The binder covered a largely hydrophobic surface on a thioesterase superfamily protein from Pseudomonadota, where the target's N-terminal helix and a later helical stretch present aliphatic side chains and tryptophans, bordered by arginines.

Target sequence: MNLIFRLLCVILGAWRGKALGLEEVSRVCFRVWPLDLDLNLHLTNSRYLALMDLGRTDLILRSGVWRAMRAQRLGVVLGGSALRFRRPLAPFARFTLETRLLGWDERWMYVEQVFIGPEGIACKAAMRAGFVKAGKLVPPGPVLAGLRPDAAAYGPPAPSWALDWAALEAQFAG

Starting minibinder (64 residues): MSKFEEVLKRYAEVKGEEKAERLAKKLSPEKRIAVAVLYDFRRKLLGKDDFDDFADFIEFWFVN

Co-folded model of the target and the binder:
């Protein structure tokens, strides 16, 4: 299935679906089609990343984050991602992609994305994302405050594994 | 007139001719179809003619 077609379906679904609070979970359902397969007849690894973009699109649309980003002329950058593959997704398998904002620090938002297939979790991912304006990171708290009045003064702390992940990445920075 | 051409005409009325020309030049054939489909469904499914909001959405999601 063409990724543009999937994007259309996600946008239409978000427009028809309920609004989401920042702490709520986005759920988008997909099916593995022949064009998604690798040589082992399973959902190819690169397709997981593309599908995760669609999951974050649903969250950004239904939470209203895109409106805050537009108002302040912000882009989004992925500062890093970590994926753990647990089970393959077979041809024609139905699966749900869950996307949730776990928390943020002064620079980054931490997003969890989980692929749930017929046999349970197929893939779990952590995404580190930042708002960007004019090539510079923008603190997430003030941006998100317009969506939740308490966000600027108090935000969910970054999970402890995200801090460990950031420390590990610093060892590669040189 | 195609649905995408109809979108461009209304986009020019709201955002100006220069931005409409940039939108037309920026969008691939696949994205033009996507925009036309979204326009049609928004009107039919949501029952609203809120083109200003639709134009803001298209500018944000399809113009970089």

The binder's third helix lay along target I4, L8, I11, L12 and W15, while its fourth reached from W15 to target L61, W66, M69 and R70. All structures and effects on binding described here were computed, not measured. Each variant was made from and compared with the working design, the best one up to that point.

## L38P/F57S

The L38P/F57S variant was predicted to diminish binding greatly. Binder L38 had rested against target L8, I11, L12 and W15, and binder F57 against I11, W15, L61 and W66. The variant could not be placed reliably. Proline probably disturbed helix 3, while serine removed a large nonpolar group from helix 4.

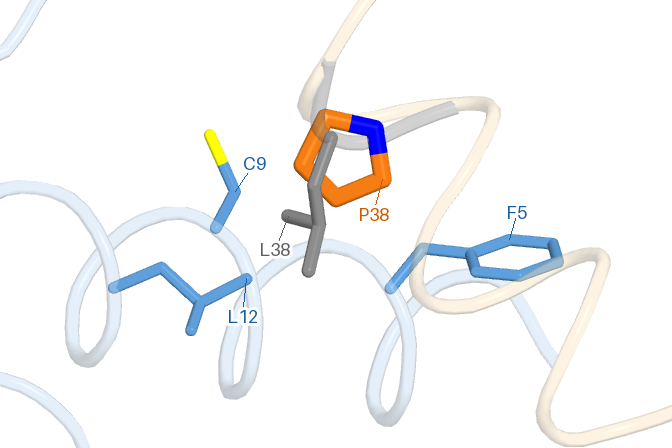
L38P with target F5, C9 and L12, the earlier binder overlaid on the new pose; old side chains are gray, new ones orange and target residues blue. In every panel, a dashed line is a polar contact in that particular model; a bond that most other predictions lack is treated as absent in the text.

## L46M/D52E

L46M/D52E gave a predicted gain and became the working design. In helix 3, L46 had only grazed target W15, whereas the longer methionine settled against it, and binder F41 also reached that ring. Position 52 in helix 4 made no lasting target contact with either acid. Better packing around W15 is plausible, but the mutations were not separated.

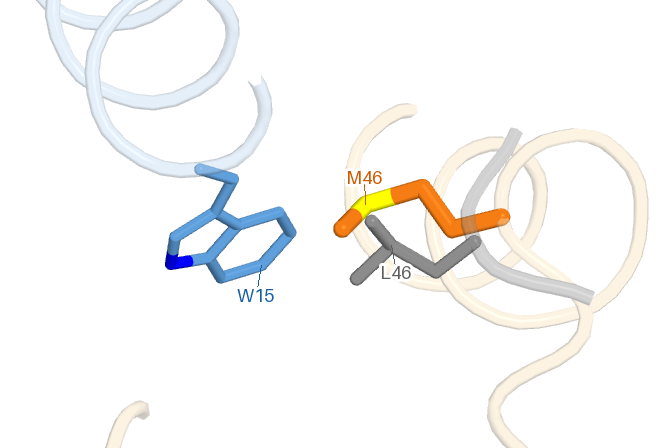
L46M beside target W15.

## E30S/A34Y

With E30S/A34Y, both in helix 3, the result was a predicted loss. Serine gave up a faint contact with target I4. Tyrosine kept alanine's contact with target L8, reached I4 and hydrogen-bonded to the backbone of both. However, binder L38 lost target L12, and binder W61 lost I60 and W66, suggesting that the bulky ring shifted the interface.

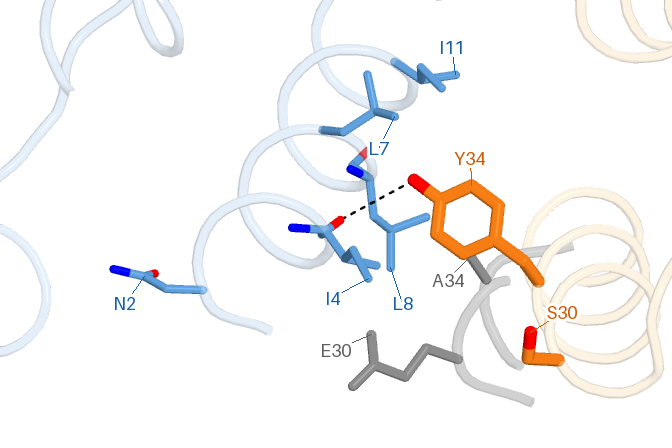
E30S/A34Y among target N2, I4, L7, L8 and I11.

## M46I/F60A

M46I/F60A was predicted to diminish binding. Isoleucine retained target W15 and added L12, but binder F41 came away from W15 and R16. In helix 4, alanine still touched target W66 and R70 but fell short of M69, which phenylalanine had reached. Thinner packing in either place could explain the loss.

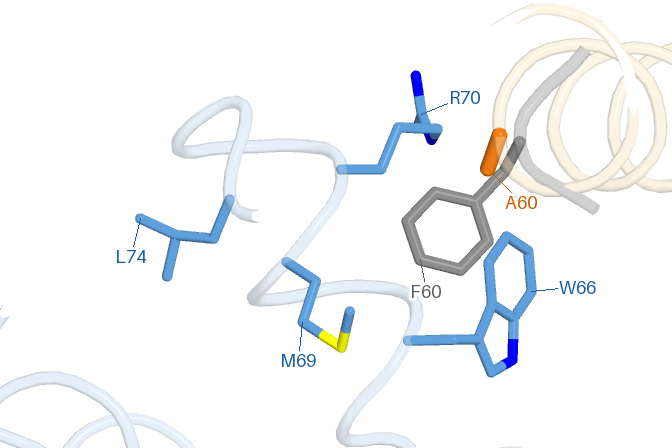
F60A with target W66, M69, R70 and L74.

## R42W

On its own, R42W brought a predicted loss. Both side chains leaned from helix 3 onto target W15. Contacts appeared elsewhere, including a salt bridge from binder D53 to target R70, while binder F60 lost R70 and binder W61 lost target W66. The rigid indole may have nudged helix 4, though these mixed changes give no clear explanation.

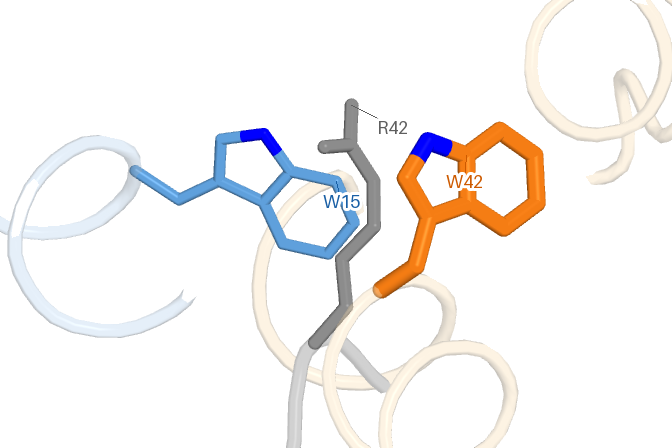
R42W next to target W15.

## L38T

The single mutation L38T was predicted to diminish binding sharply. Leucine had filled the patch formed by target L8, I11, L12 and W15, and with threonine no dependable binding mode emerged. Being shorter, polar and branched close to the backbone, threonine probably could not fill this oily space.

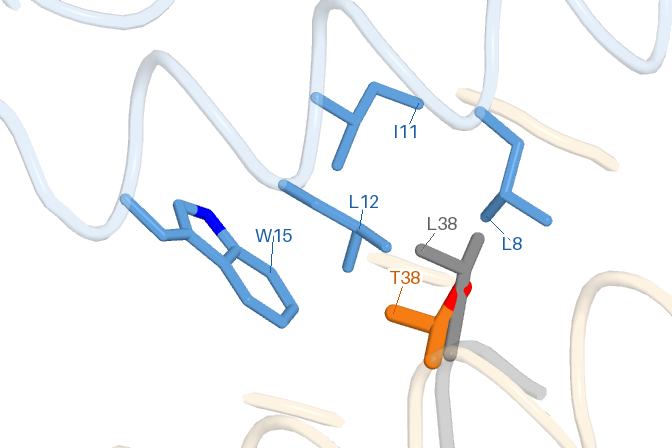
L38T amid target L8, I11, L12 and W15.

## L38Y/F41Y

L38Y/F41Y led to a large predicted loss. Binder F41, a helical turn from L38, had covered target L12, W15 and R16. With both tyrosines present, the binder's position was uncertain. A ring at 38 may have been too large for leucine's space, and either hydroxyl could have been costly to bury.

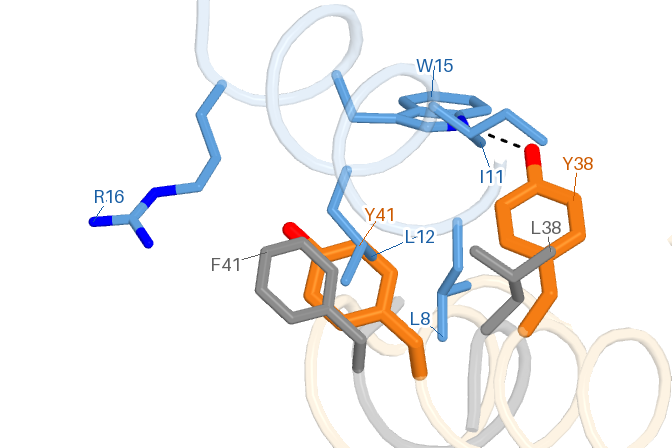
L38Y/F41Y with target L8, I11, L12, W15 and R16.

## K31M

K31M left predicted binding essentially unchanged and was not kept. The lysine, early in helix 3, had merely brushed target I4, and methionine found no stable partner. Extra hydrophobicity apparently offered little at this edge.

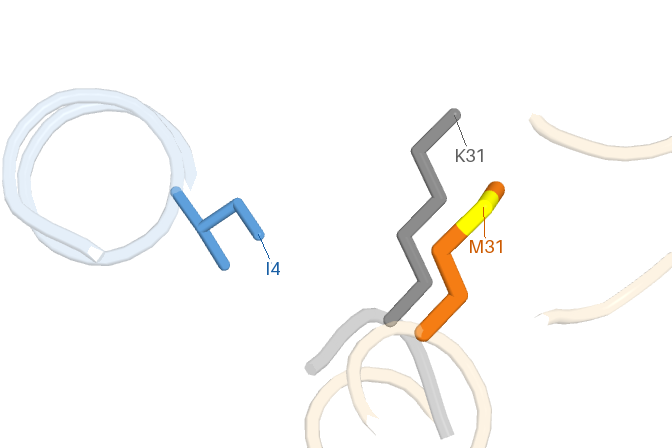
K31M near target I4.

## F57L

F57L was predicted to boost binding greatly and was carried forward. Phenylalanine had spanned target I11, W15, L61 and W66, while leucine kept only W15. Elsewhere, hydrogen bonds formed from binder E30 to target N2 and from binder D53 to target W66. D53 also exchanged a salt bridge with target R67 for packing against R70, and binder K15 no longer sat near the like charge of R70. The smaller side chain may have let the whole binder seat more comfortably, despite touching less itself.

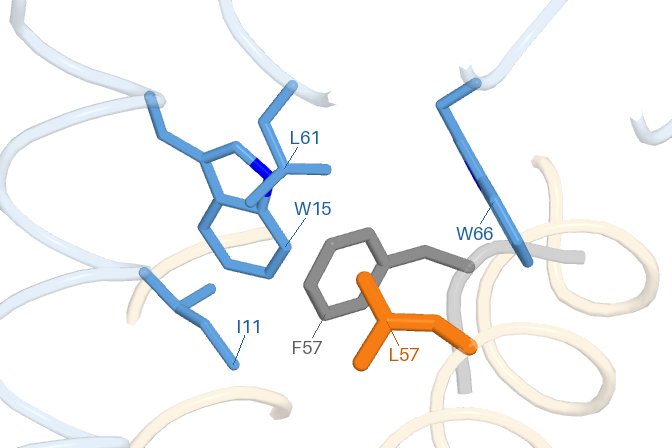
F57L among target I11, W15, L61 and W66.

## D53E

For D53E, predicted binding stayed about level, so the working design stood. Aspartate in helix 4 had made a hydrogen bond to target W66 and a salt bridge with R70. The longer glutamate simply lay against R70, and binder E30 lost its bond to target N2. These polar links seemingly added little net benefit, perhaps because water competes for them.

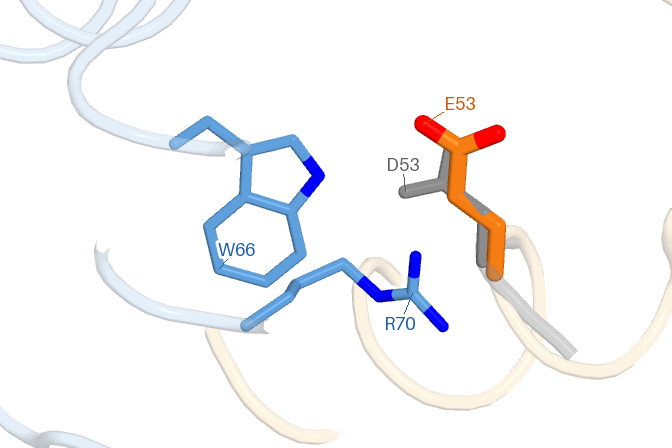
D53E with target W66 and R70.

## A34Y/F62Y

Combining A34Y/F62Y produced a large predicted loss. Binder A34 had sat against target L8, and F62 in helix 4 against target L7 and I11. The variant gave no trustworthy complex. Tyrosine at 34 had now featured in two losses, consistent with crowding, although the new hydroxyl at 62 may also have mattered.

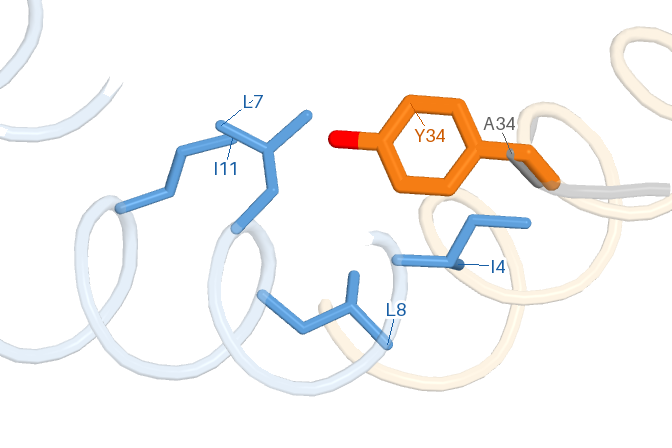
A34Y with target I4, L7, L8 and I11, the earlier binder overlaid on the new pose.

## L38D/F62M

L38D/F62M was predicted to diminish binding severely, leaving the binder without a well-defined position. In the original arrangement, aspartate would bury a charge among target L8, I11, L12 and W15, a likely cause. Replacing the ring that faced target L7 and I11 with methionine could have contributed.

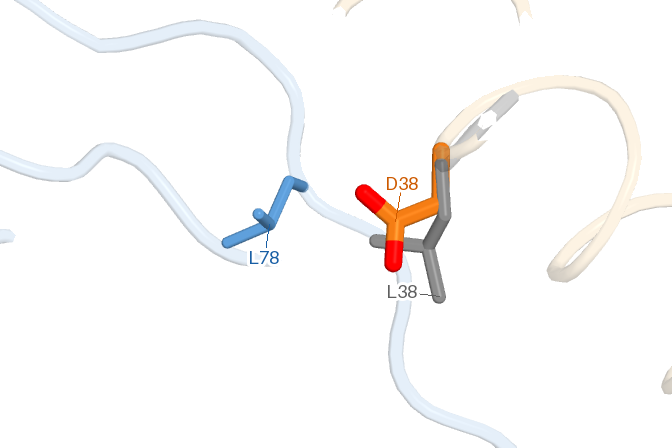
L38D with target L78, the earlier binder superimposed on the new pose.

## K31L/F60Q

The K31L/F60Q pair showed a large predicted loss. Binder K31 had by then been touching target I4, and binder F60 lay against W66 and M69. The new contacts were too uncertain to read. Since methionine had been tolerated at 31, the likelier cause was polar glutamine facing that nonpolar patch.

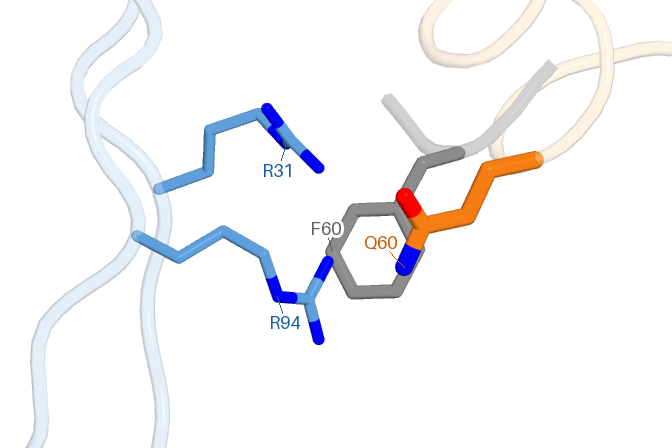
F60Q with target R31 and R94, the earlier binder overlaid on the new pose.

## L38I/R42W

L38I/R42W was predicted to diminish binding greatly. Both original residues had touched target W15, and no convincing arrangement survived their replacement. R42W had already been unfavorable alone. The deeper loss here suggests that isoleucine, though hydrophobic, branched in the wrong place to stand in for leucine.

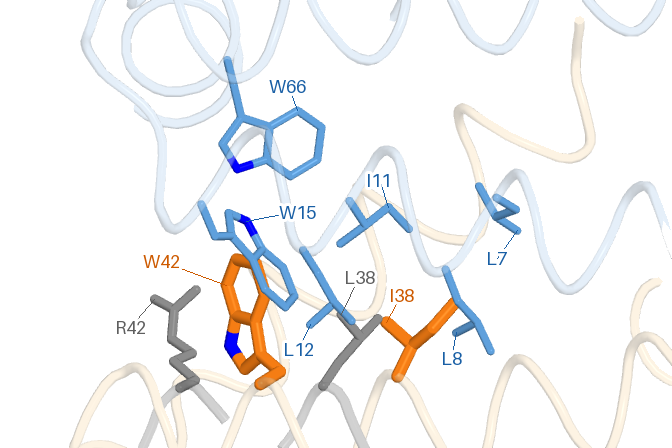
L38I/R42W with target L7, L8, I11, L12, W15 and W66.

## V37I

V37I made no appreciable difference to predicted binding and was set aside. Valine and isoleucine both met target L8 from helix 3, and the extra carbon reached no new partner.

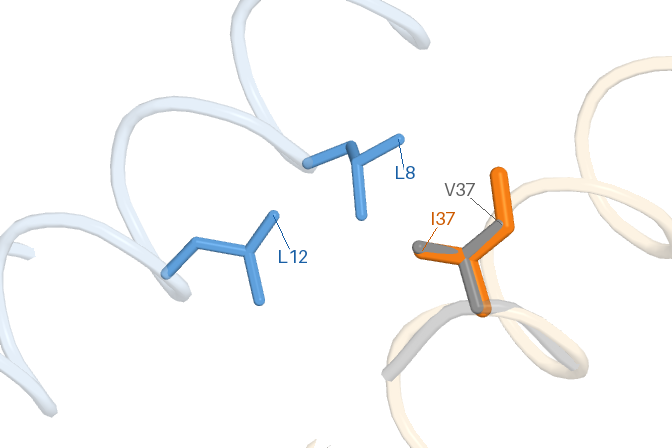
V37I beside target L8 and L12.

## M46L/D53E

Together, M46L/D53E were predicted to boost binding, and both entered the working design. The restored leucine touched target W15 as methionine had. Glutamate again lay against target R70 without aspartate's polar bonds, and binder F41 lost target W15 and R16. These contacts do not explain the gain. D53E alone had been neutral, which points to L46 or to the combination.

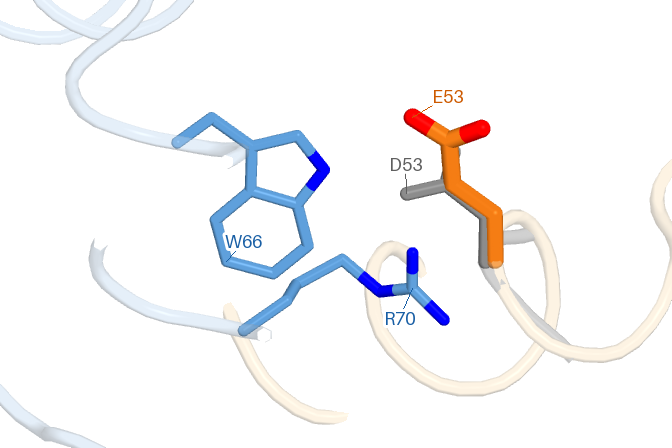
D53E alongside target W66 and R70.

## F54Y/F60D

F54Y/F60D, both in helix 4, resulted in a large predicted loss. Binder F54 had contacted target W15, while F60 covered target W66, M69 and V76. The variant could not be positioned with confidence. A carboxylate would probably suit the latter patch poorly, though the tyrosine's share is unknown.

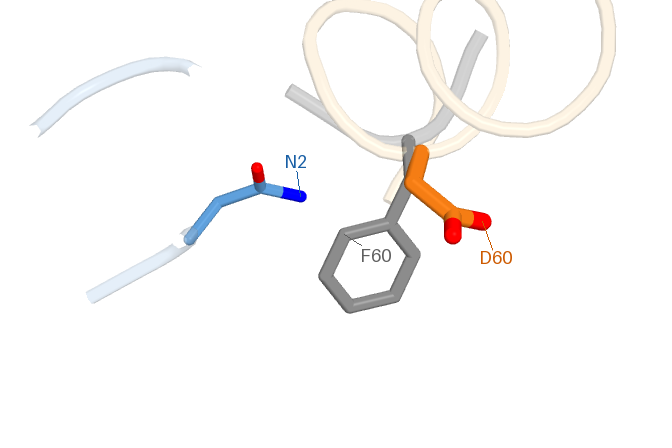
F60D with target N2, the earlier binder superimposed on the new pose.

## E30T/L57F

E30T/L57F was predicted to diminish binding sharply. Threonine kept glutamate's contact with target I4. Leucine at 57 had touched target I11 and W15, and phenylalanine added L61 and W66. Binder F41 regained W15 and R16, but binder F54, D56 and W61 lost target W15, W66 and L7, respectively. Given the earlier result for F57L alone, the ring probably displaced its helix 4 neighbors.

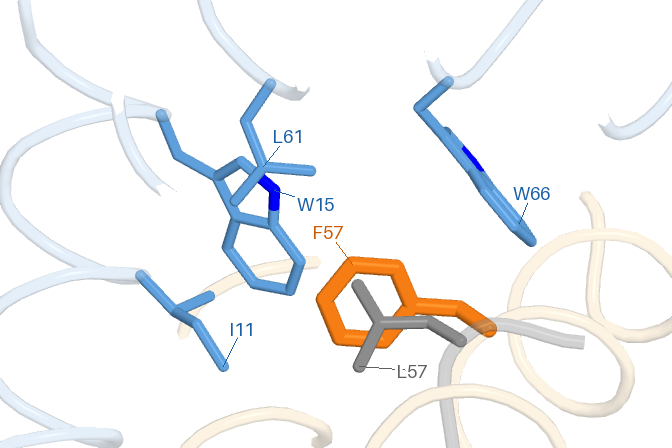
L57F among target I11, W15, L61 and W66.

## The best design and the target's preferences

The best design carried D52E/D53E/F57L relative to the start, with a large predicted gain in binding and a confidently modelled interface.

Final sequence: MSKFEEVLKRYAEVKGEEKAERLAKKLSPEKRIAVAVLYDFRRKLLGKDDFEEFADLIEFWFVN

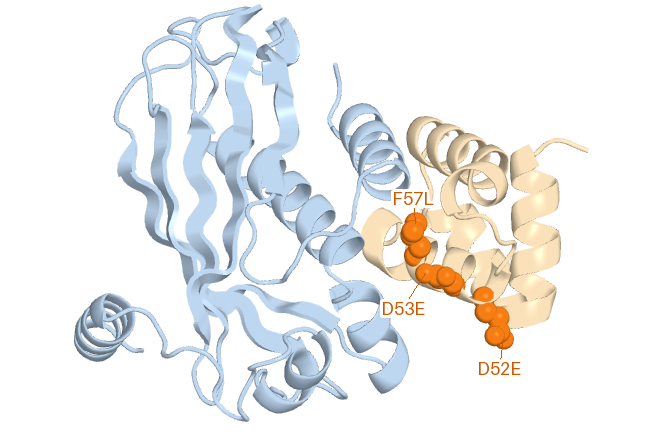
The final complex, with the target pale blue, the binder pale orange and side chains that differ from the start as orange spheres.

The predictions favored a closely fitted hydrophobic face on binder helices 3 and 4. The clearest preferences were for leucine at 38, against target L8, I11, L12 and W15, and for leucine over phenylalanine at 57. Arginine was preferred to tryptophan at 42. Paired mutations also supported, less directly, a small residue at 34 and phenylalanine at 60, facing target W66, M69 and V76. Binder F41, L46, F54, W61 and F62 extended the nonpolar face, though their individual contributions were not isolated.

Binder positions 31, 37 and 53 each tolerated a substitution. The changes to avoid, by these predictions, were polar, charged or helix-breaking residues in the hydrophobic center, and bulky rings that gained contacts at their neighbors' expense.